# Editing a minibinder against a MazG-like protein

The target is an NTP pyrophosphohydrolase MazG-like domain-containing protein from Bacillota.

Target sequence: MGEQQQRVKDWMARYGLGTDPQVRMLDLSSEVGELAKEVLRSTAYGTKPFTPTASLEEELGDCLFSLLCLSQCLGLEGEAALGKALEKYEKRFAERGTIGHQT

Starting binder: LEEQKRVIEEAGGDEEKIRRIFREEDAAELQREAPDASPEIVALYNAILDSQANVAVALLRKRNQ

Co-folded model of the target and the binder:
């Protein structure tokens, strides 16, 4: 994750991608919406078992890119933030028997 | 290229046209591909459409600041 975030940082600098966190957040939101639409298509809108499509891979990649762009603009390391979240979920499971996100 | 950027350009920066394009293009897909979709799937798809339109409008307004 950290290596991939560095690649995204280098890409942003090379091509002059804007660094306004609000714009990067809105861009991420749009890509999540596109991924959500493609997930619906991958199940024929809830009528068939999941079947991956090439478009699903593309939208997932766009989401990852957009999330890493946002992380750079926030001055946060995505890999470290993920590690903290996983540590938090581990503590919840030890205390409650659930991670709190199961549904 | 981002879908929101394409729609913003096609609409010529008109917020109402942006919302119309999203509504017409994506809602037509649902009607064509899944006319018998459950109410839960229809509601989810419509929520996605509303969110996408709102994001496109917010991006346009941010650009105009």
């Amino acid at each position: 994750m950290g290596e991939q975030q560095q690649r995204v940082k280098d890409w942003m600098a090379r091509y002059g991608l804007g660094t306004d966190p609000q714009v990067r957040m809105l861009d991420l939101s749009s890509e999540v919406g596109e991924l959500a639409k493609e997930v619906l298509r991958s199940t024929a809108y809830g009528t068939k078992p999941f079947t991956p499509t090439a478009s699903l891979e593309e939208e997932l990649g766009d989401c990852l890119f957009s999330l890493l762009c946002l992380s750079q603009c926030l001055g946060l390391e995505g890999e470290a933030a993920l590690g903290k979240a996983l540590e938090k979920y581990e503590k919840r499971f030890a205390e409650r028997g659930t991670i709190g996100h199961q549904t | 290229l981002e879908e929101q950027k394409r729609v913003i350009e096609e609409a010529g920066g008109d917020e109402e046209k942006i919302r119309r394009i999203f509504r017409e293009e994506d809602a037509a897909e649902l009607q064509r591909e899944a006319p018998d979709a459950s109410p839960e799937i229809v509601a989810l798809y419509n929520a996605i459409l509303d969110s996408q339109a709102n994001v496109a409008v917010a991006l346009l307004r941010k650009r105009n600041q």

All structures and outcomes here were computed, and none was confirmed by experiment.

## Round 1: E29->K + Q52->Y

Binder E29 formed a salt bridge with target R41, while binder Q52 hydrogen-bonded to target E34 and the S30 backbone. The variant scored below the start and could not be placed reliably. Lysine may have repelled R41, or tyrosine may have crowded the target helix.

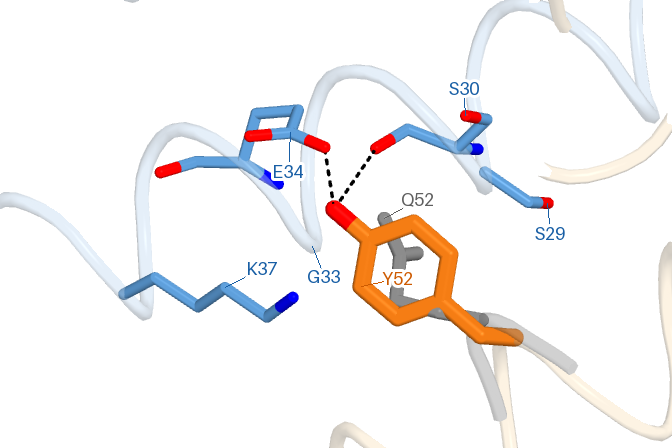
Q52->Y near target S30, G33 and E34, with the old side chain gray, the new one orange and target residues blue. The close-ups each come from a single predicted structure, whose polar contacts are dashed; the text counts only contacts that most of the models share.

## Round 2: E33->M + S51->H + K62->Y

Binder E33 lay against target Y45, binder S51 had no consistent partner, and binder K62 paired with target D20. The combination was predicted to bind far better and became the best design so far.

M33 stayed on the ring of Y45, H51 hydrogen-bonded to the target's S29 backbone, and Y62 hydrogen-bonded to D20 while covering target Q22 and V23. Methionine plausibly suits an aromatic face better than glutamate, histidine reaches farther than serine, and tyrosine offers a broad surface with a polar tip. This round could not apportion the credit.

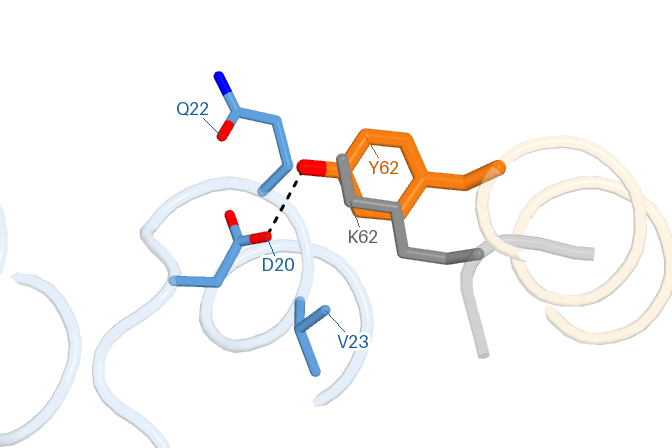
K62->Y beside target D20, Q22 and V23.

## Round 3: E3->Y + A58->V

Binder E3 sat near the similarly charged target E34, and binder A58 grazed target L26. The calculation strongly disfavored the pair, leaving the binding geometry uncertain. Added bulk may have outweighed any relief of repulsion, and valine also suits helices less well than alanine.

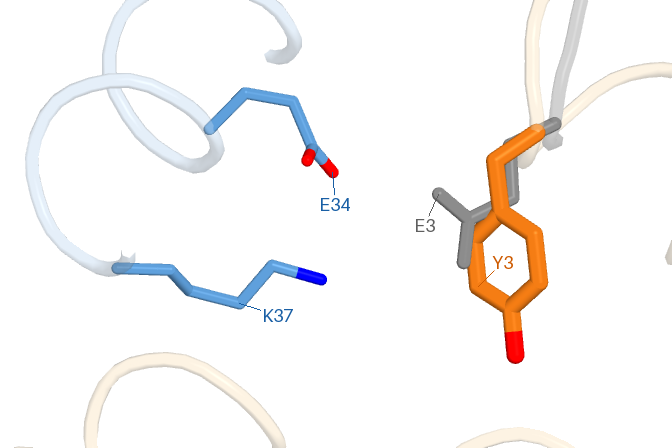
E3->Y overlaid on the earlier design's pose, near target E34 and K37.

## Round 4: L1->W

The binder's N-terminal leucine rested on target L26 and D27, its backbone hydrogen-bonding to D27 and S30. Tryptophan scored below the best design so far. It still touched L26 and D27, but its backbone bonded to target E31 instead, suggesting that the large ring displaced the terminus.

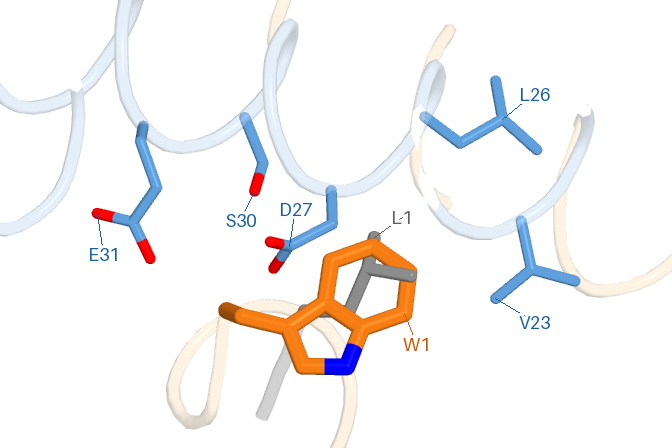
L1->W among target L26, D27, S30 and E31.

## Round 5: L1->Y + L44->W + I48->M

Binder L1 held target L26 and D27. On the binder's third helix, L44 touched target L40, and I48 nestled among target G33, A36, K37 and L40. These edits were predicted to impair binding severely. No dependable complex emerged, perhaps because the larger or longer side chains overfilled a close fit.

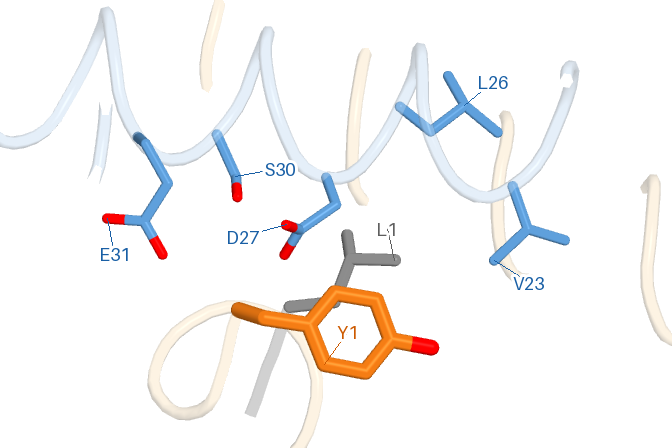
L1->Y near target L26, D27 and S30.

## Round 6: L1->T

A small polar residue replaced the binder leucine that lay on target L26 and D27. The variant was predicted to bind worse. T1 kept the backbone bond to D27 but left L26 for target S30 and E31. Since tryptophan also fell short, leucine's intermediate size and nonpolar shape probably seated the terminus best.

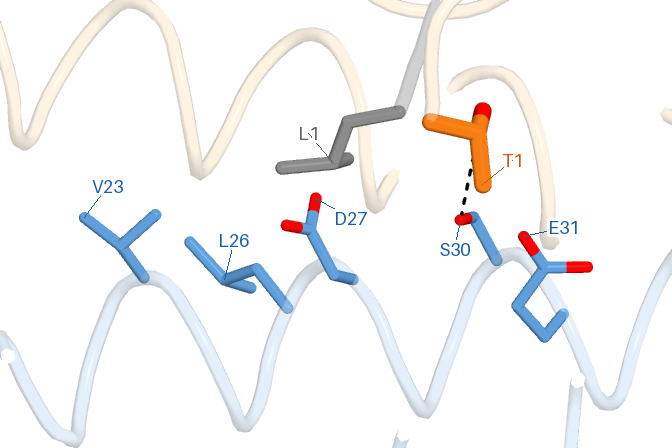
L1->T with target L26, D27, S30 and E31.

## Round 7: Y45->N

The binder's Y45, on its third helix, leaned against target K37, L40 and the target's own Y45. Asparagine scored above it and was carried forward.

N45 kept touching L40 and hydrogen-bonded to K37, although binder Q52 lost its bond to target E34. A compact amide may suit the space beside a charged lysine better than a bulky ring does.

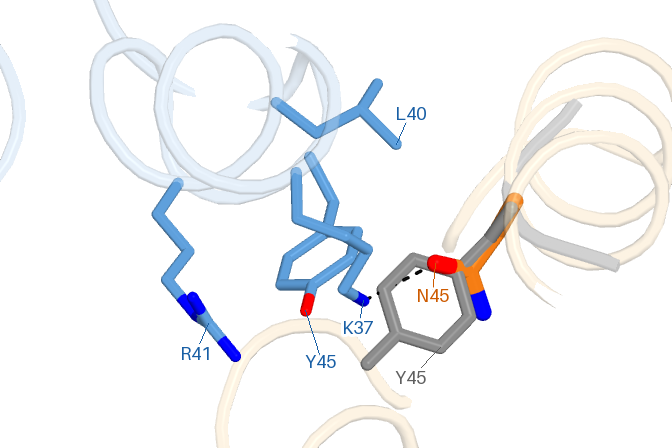
Binder Y45->N facing target K37, L40, R41 and Y45.

## Round 8: E2->R

Binder E2, on the first helix, made no lasting contact with the target. Reversing its charge was disfavored by the calculation. R2 found no partner either, but neighboring L1 lost its hold on target L26, D27 and S30, so the cost was probably indirect.

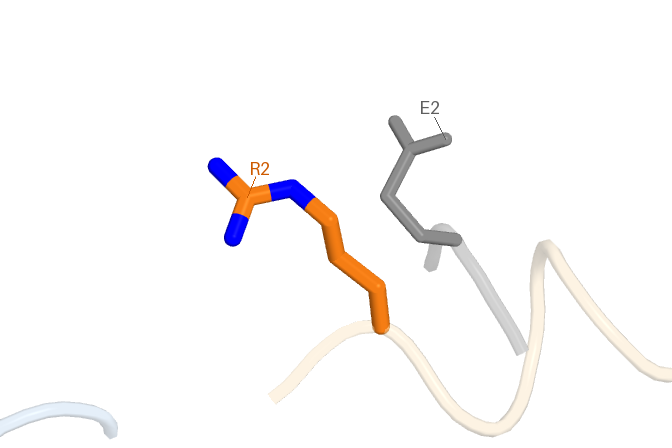
E2->R, with no target residue close enough to draw.

## Round 9: I41->W + I48->E + V55->M

Along the binder's third helix, I41 touched target L40 and Y45, I48 sat against target G33, A36, K37 and L40, and V55 met target L26 and S29. The variant scored far below the best design so far, with no trustworthy placement. Burying glutamate on a largely nonpolar patch is one plausible cause, and tryptophan's bulk is another.

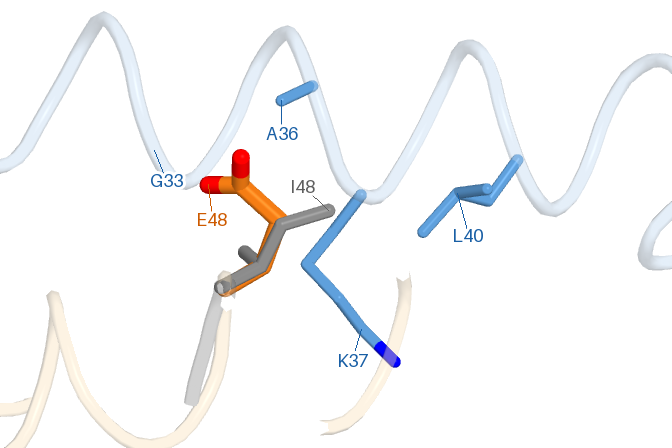
I48->E among target G33, A36, K37 and L40.

## Round 10: I41->M + V55->Y + L59->M

Binder I41 spanned target L40 and Y45, while binder V55 and L59 shared target L26. The replacements were predicted to bind far worse. Y55 and M59 still reached L26, but M41 lost L40, and binder L1 shifted from L26 to target E31. Larger neighbors may have crowded the terminus out.

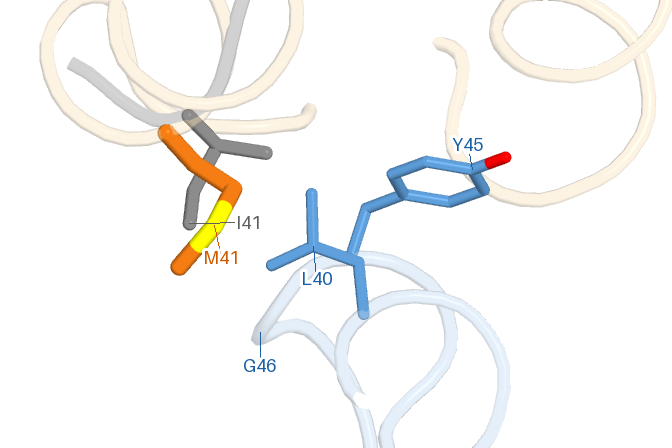
I41->M beside target L40, Y45 and G46.

## Round 11: D26->S + E29->R + I41->F

D26 and E29, on the binder's second helix, formed salt bridges with target K37 and R41, and binder I41 contacted target L40 and Y45. This set was heavily disfavored by the calculation.

F41 preserved those contacts, but S26 had no regular partner, and R29 brought positive charge close to K37 and R41. Binder N45 also lost its contacts. Trading attraction for repulsion seems the likeliest cause, though no edit was isolated.

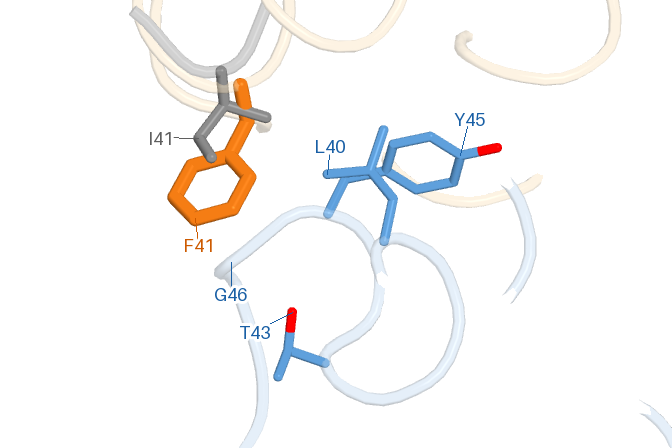
I41->F near target L40, T43, Y45 and G46.

## Round 12: L1->K + N45->K + I48->Y

Binder L1 touched target L26 and D27, binder N45 bonded to target K37, and binder I48 fitted against target G33 and A36. The variant scored far below the best design so far, and its docking was uncertain. K45 may have repelled K37, while Y48 may have been too large where the helices meet.

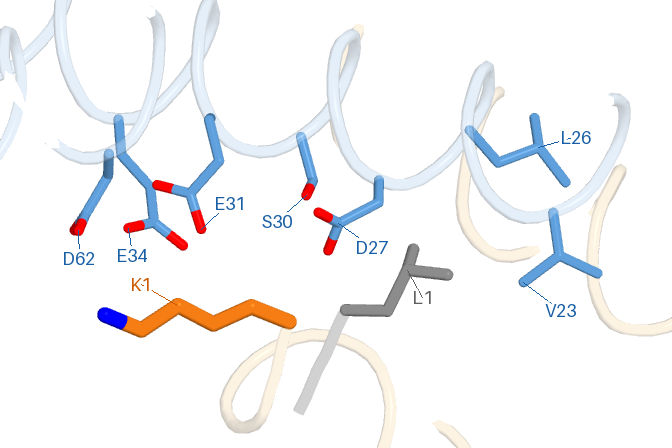
L1->K overlaid on the earlier design's pose, near target L26, D27, S30 and E31.

## Round 13: L1->Y + D26->E

Binder L1 was anchored at target L26, D27 and S30, and binder D26 paired with target K37. The edits were predicted to impair binding greatly. E26 kept the salt bridge, but Y1 had only a backbone bond to target E31, and binder E29 and N45 lost hydrogen bonds. The ring probably unseated the terminus, and the longer acid may have disturbed its neighbors.

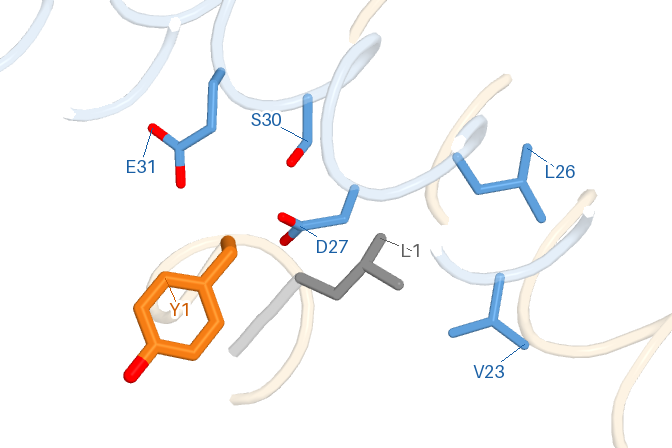
L1->Y beside target L26, D27, S30 and E31.

## Round 14: E2->R + L49->A

Neither E2 nor L49 of the binder touched the target consistently. The pair was favored by the calculation, and both edits entered the best design so far.

Neither new residue engaged the target. Binder Q52 regained its bond to target E34, while binder N45 lost its bond to target K37. Because E2->R alone had scored below the same parent, L49->A evidently made the difference, at least alongside R2. The contacts do not explain why.

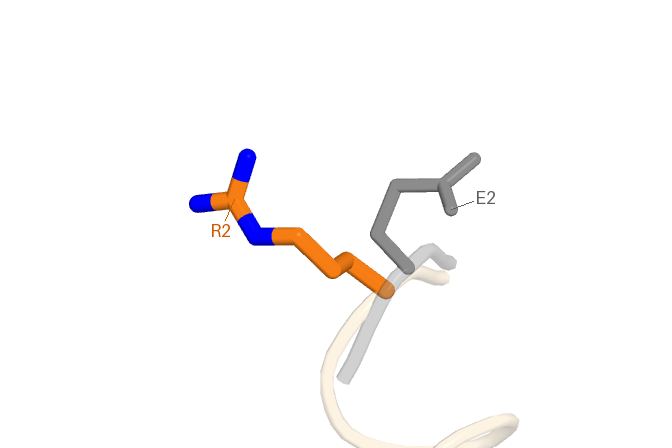
E2->R, with no target residue within drawing range.

## Round 15: Q4->E + N45->V + Q52->S

Binder Q4 brushed target S30, binder N45 touched target L40, and binder Q52 bonded to target S30 and E34. The variant scored about level with the best design so far and was not kept. S52 fell out of contact, but E4 hydrogen-bonded to S30 and V45 met target Y45, so gains may have offset losses.

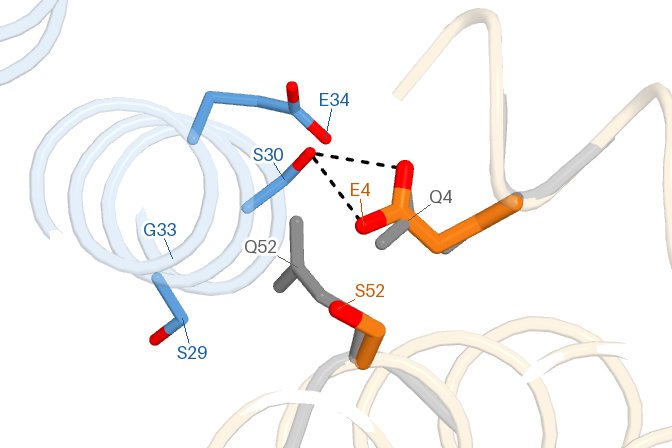
Q52->S + Q4->E around target S29, S30, G33 and E34.

## Round 16: E29->V + A37->E + L59->A

Binder E29 bonded to target R41 and Y45, the binder's loop residue A37 skimmed target Y45 and T47, and binder L59 rested on target L26. The result was predicted to bind much worse. E37 reached Y45, but V29 touched R41 without pairing charges, A59 scarcely reached L26, and binder L1 slipped. Losing both a salt bridge and nonpolar cover could account for the drop.

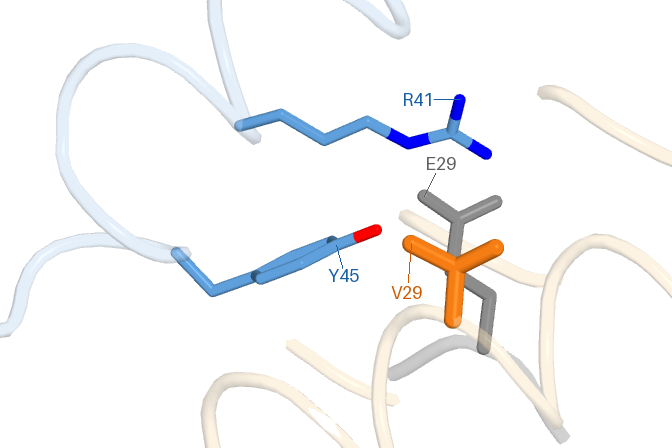
E29->V next to target R41 and Y45.

## Round 17: A34->L + I41->F + I48->A

Binder A34 and I41 both lay against target Y45, and binder I48 covered target A36, K37 and L40. The calculation strongly disfavored the variant and gave no reliable arrangement. Alanine may have left a hollow mid-interface while the larger residues crowded Y45.

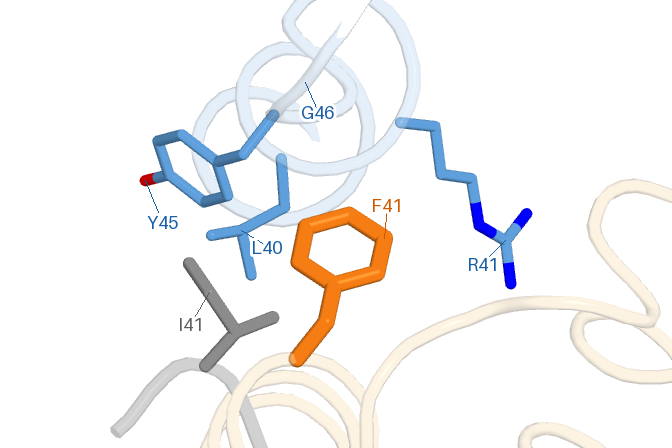
I41->F with target L40, R41, Y45 and G46.

## Round 18: H51->A

Binder H51 hydrogen-bonded to the backbone of target S29. Alanine scored far below the best design so far. That bond vanished, as did the one from binder E29 to target Y45. This single edit isolated the histidine's importance, which probably lies in reaching a backbone group that alanine and the original serine did not engage.

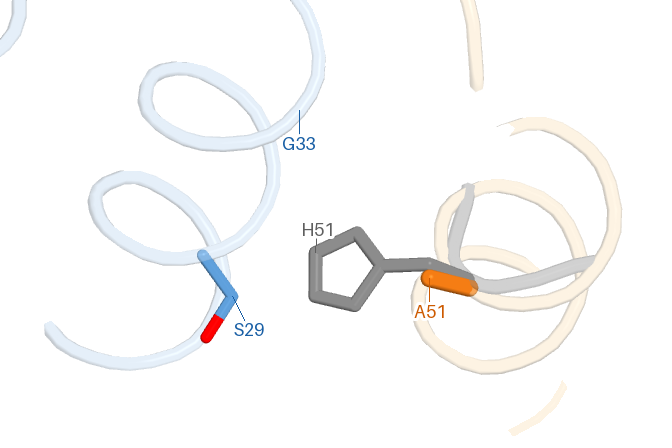
H51->A opposite target S29 and G33.

## The final design

The best design overall came from round 14 and carried E2->R + E33->M + Y45->N + L49->A + S51->H + K62->Y. It was predicted to bind far better than the start, with a confidently modelled interface.

Final binder: LREQKRVIEEAGGDEEKIRRIFREEDAAELQRMAPDASPEIVALNNAIADHQANVAVALLRYRNQ

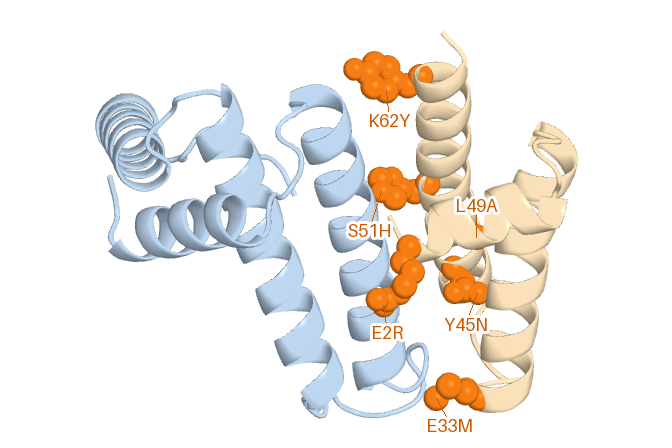
The final complex, with the target pale blue, the binder pale orange and side chains that differ from the start as orange spheres.

## What this target wants from a binder

The predictions favored a helix laying medium-sized aliphatic residues, binder I41, L44, I48, V55 and L59, along the target surface from L26 to L40. Within that stripe, binder H51 bonding to the target's S29 backbone had the clearest individual support. Binder Q52 added hydrogen bonds but was replaceable alongside other edits, and asparagine was preferred to tyrosine at binder position 45.

Around this core, the favored designs set acidic binder D26 and E29 against target K37 and R41, and nonpolar binder L30, M33 and A34 around target Y45. At the other end, binder Y62 covered target D20, Q22 and V23, and binder L1 seated the terminus on target L26 and D27.

The predictions argued against replacing binder L1 or trimming H51. They also disfavored positive charge facing target K37 and R41, extra bulk along the aliphatic stripe, and every replacement tried for binder I48, although those lessons came from combined edits and are less certain.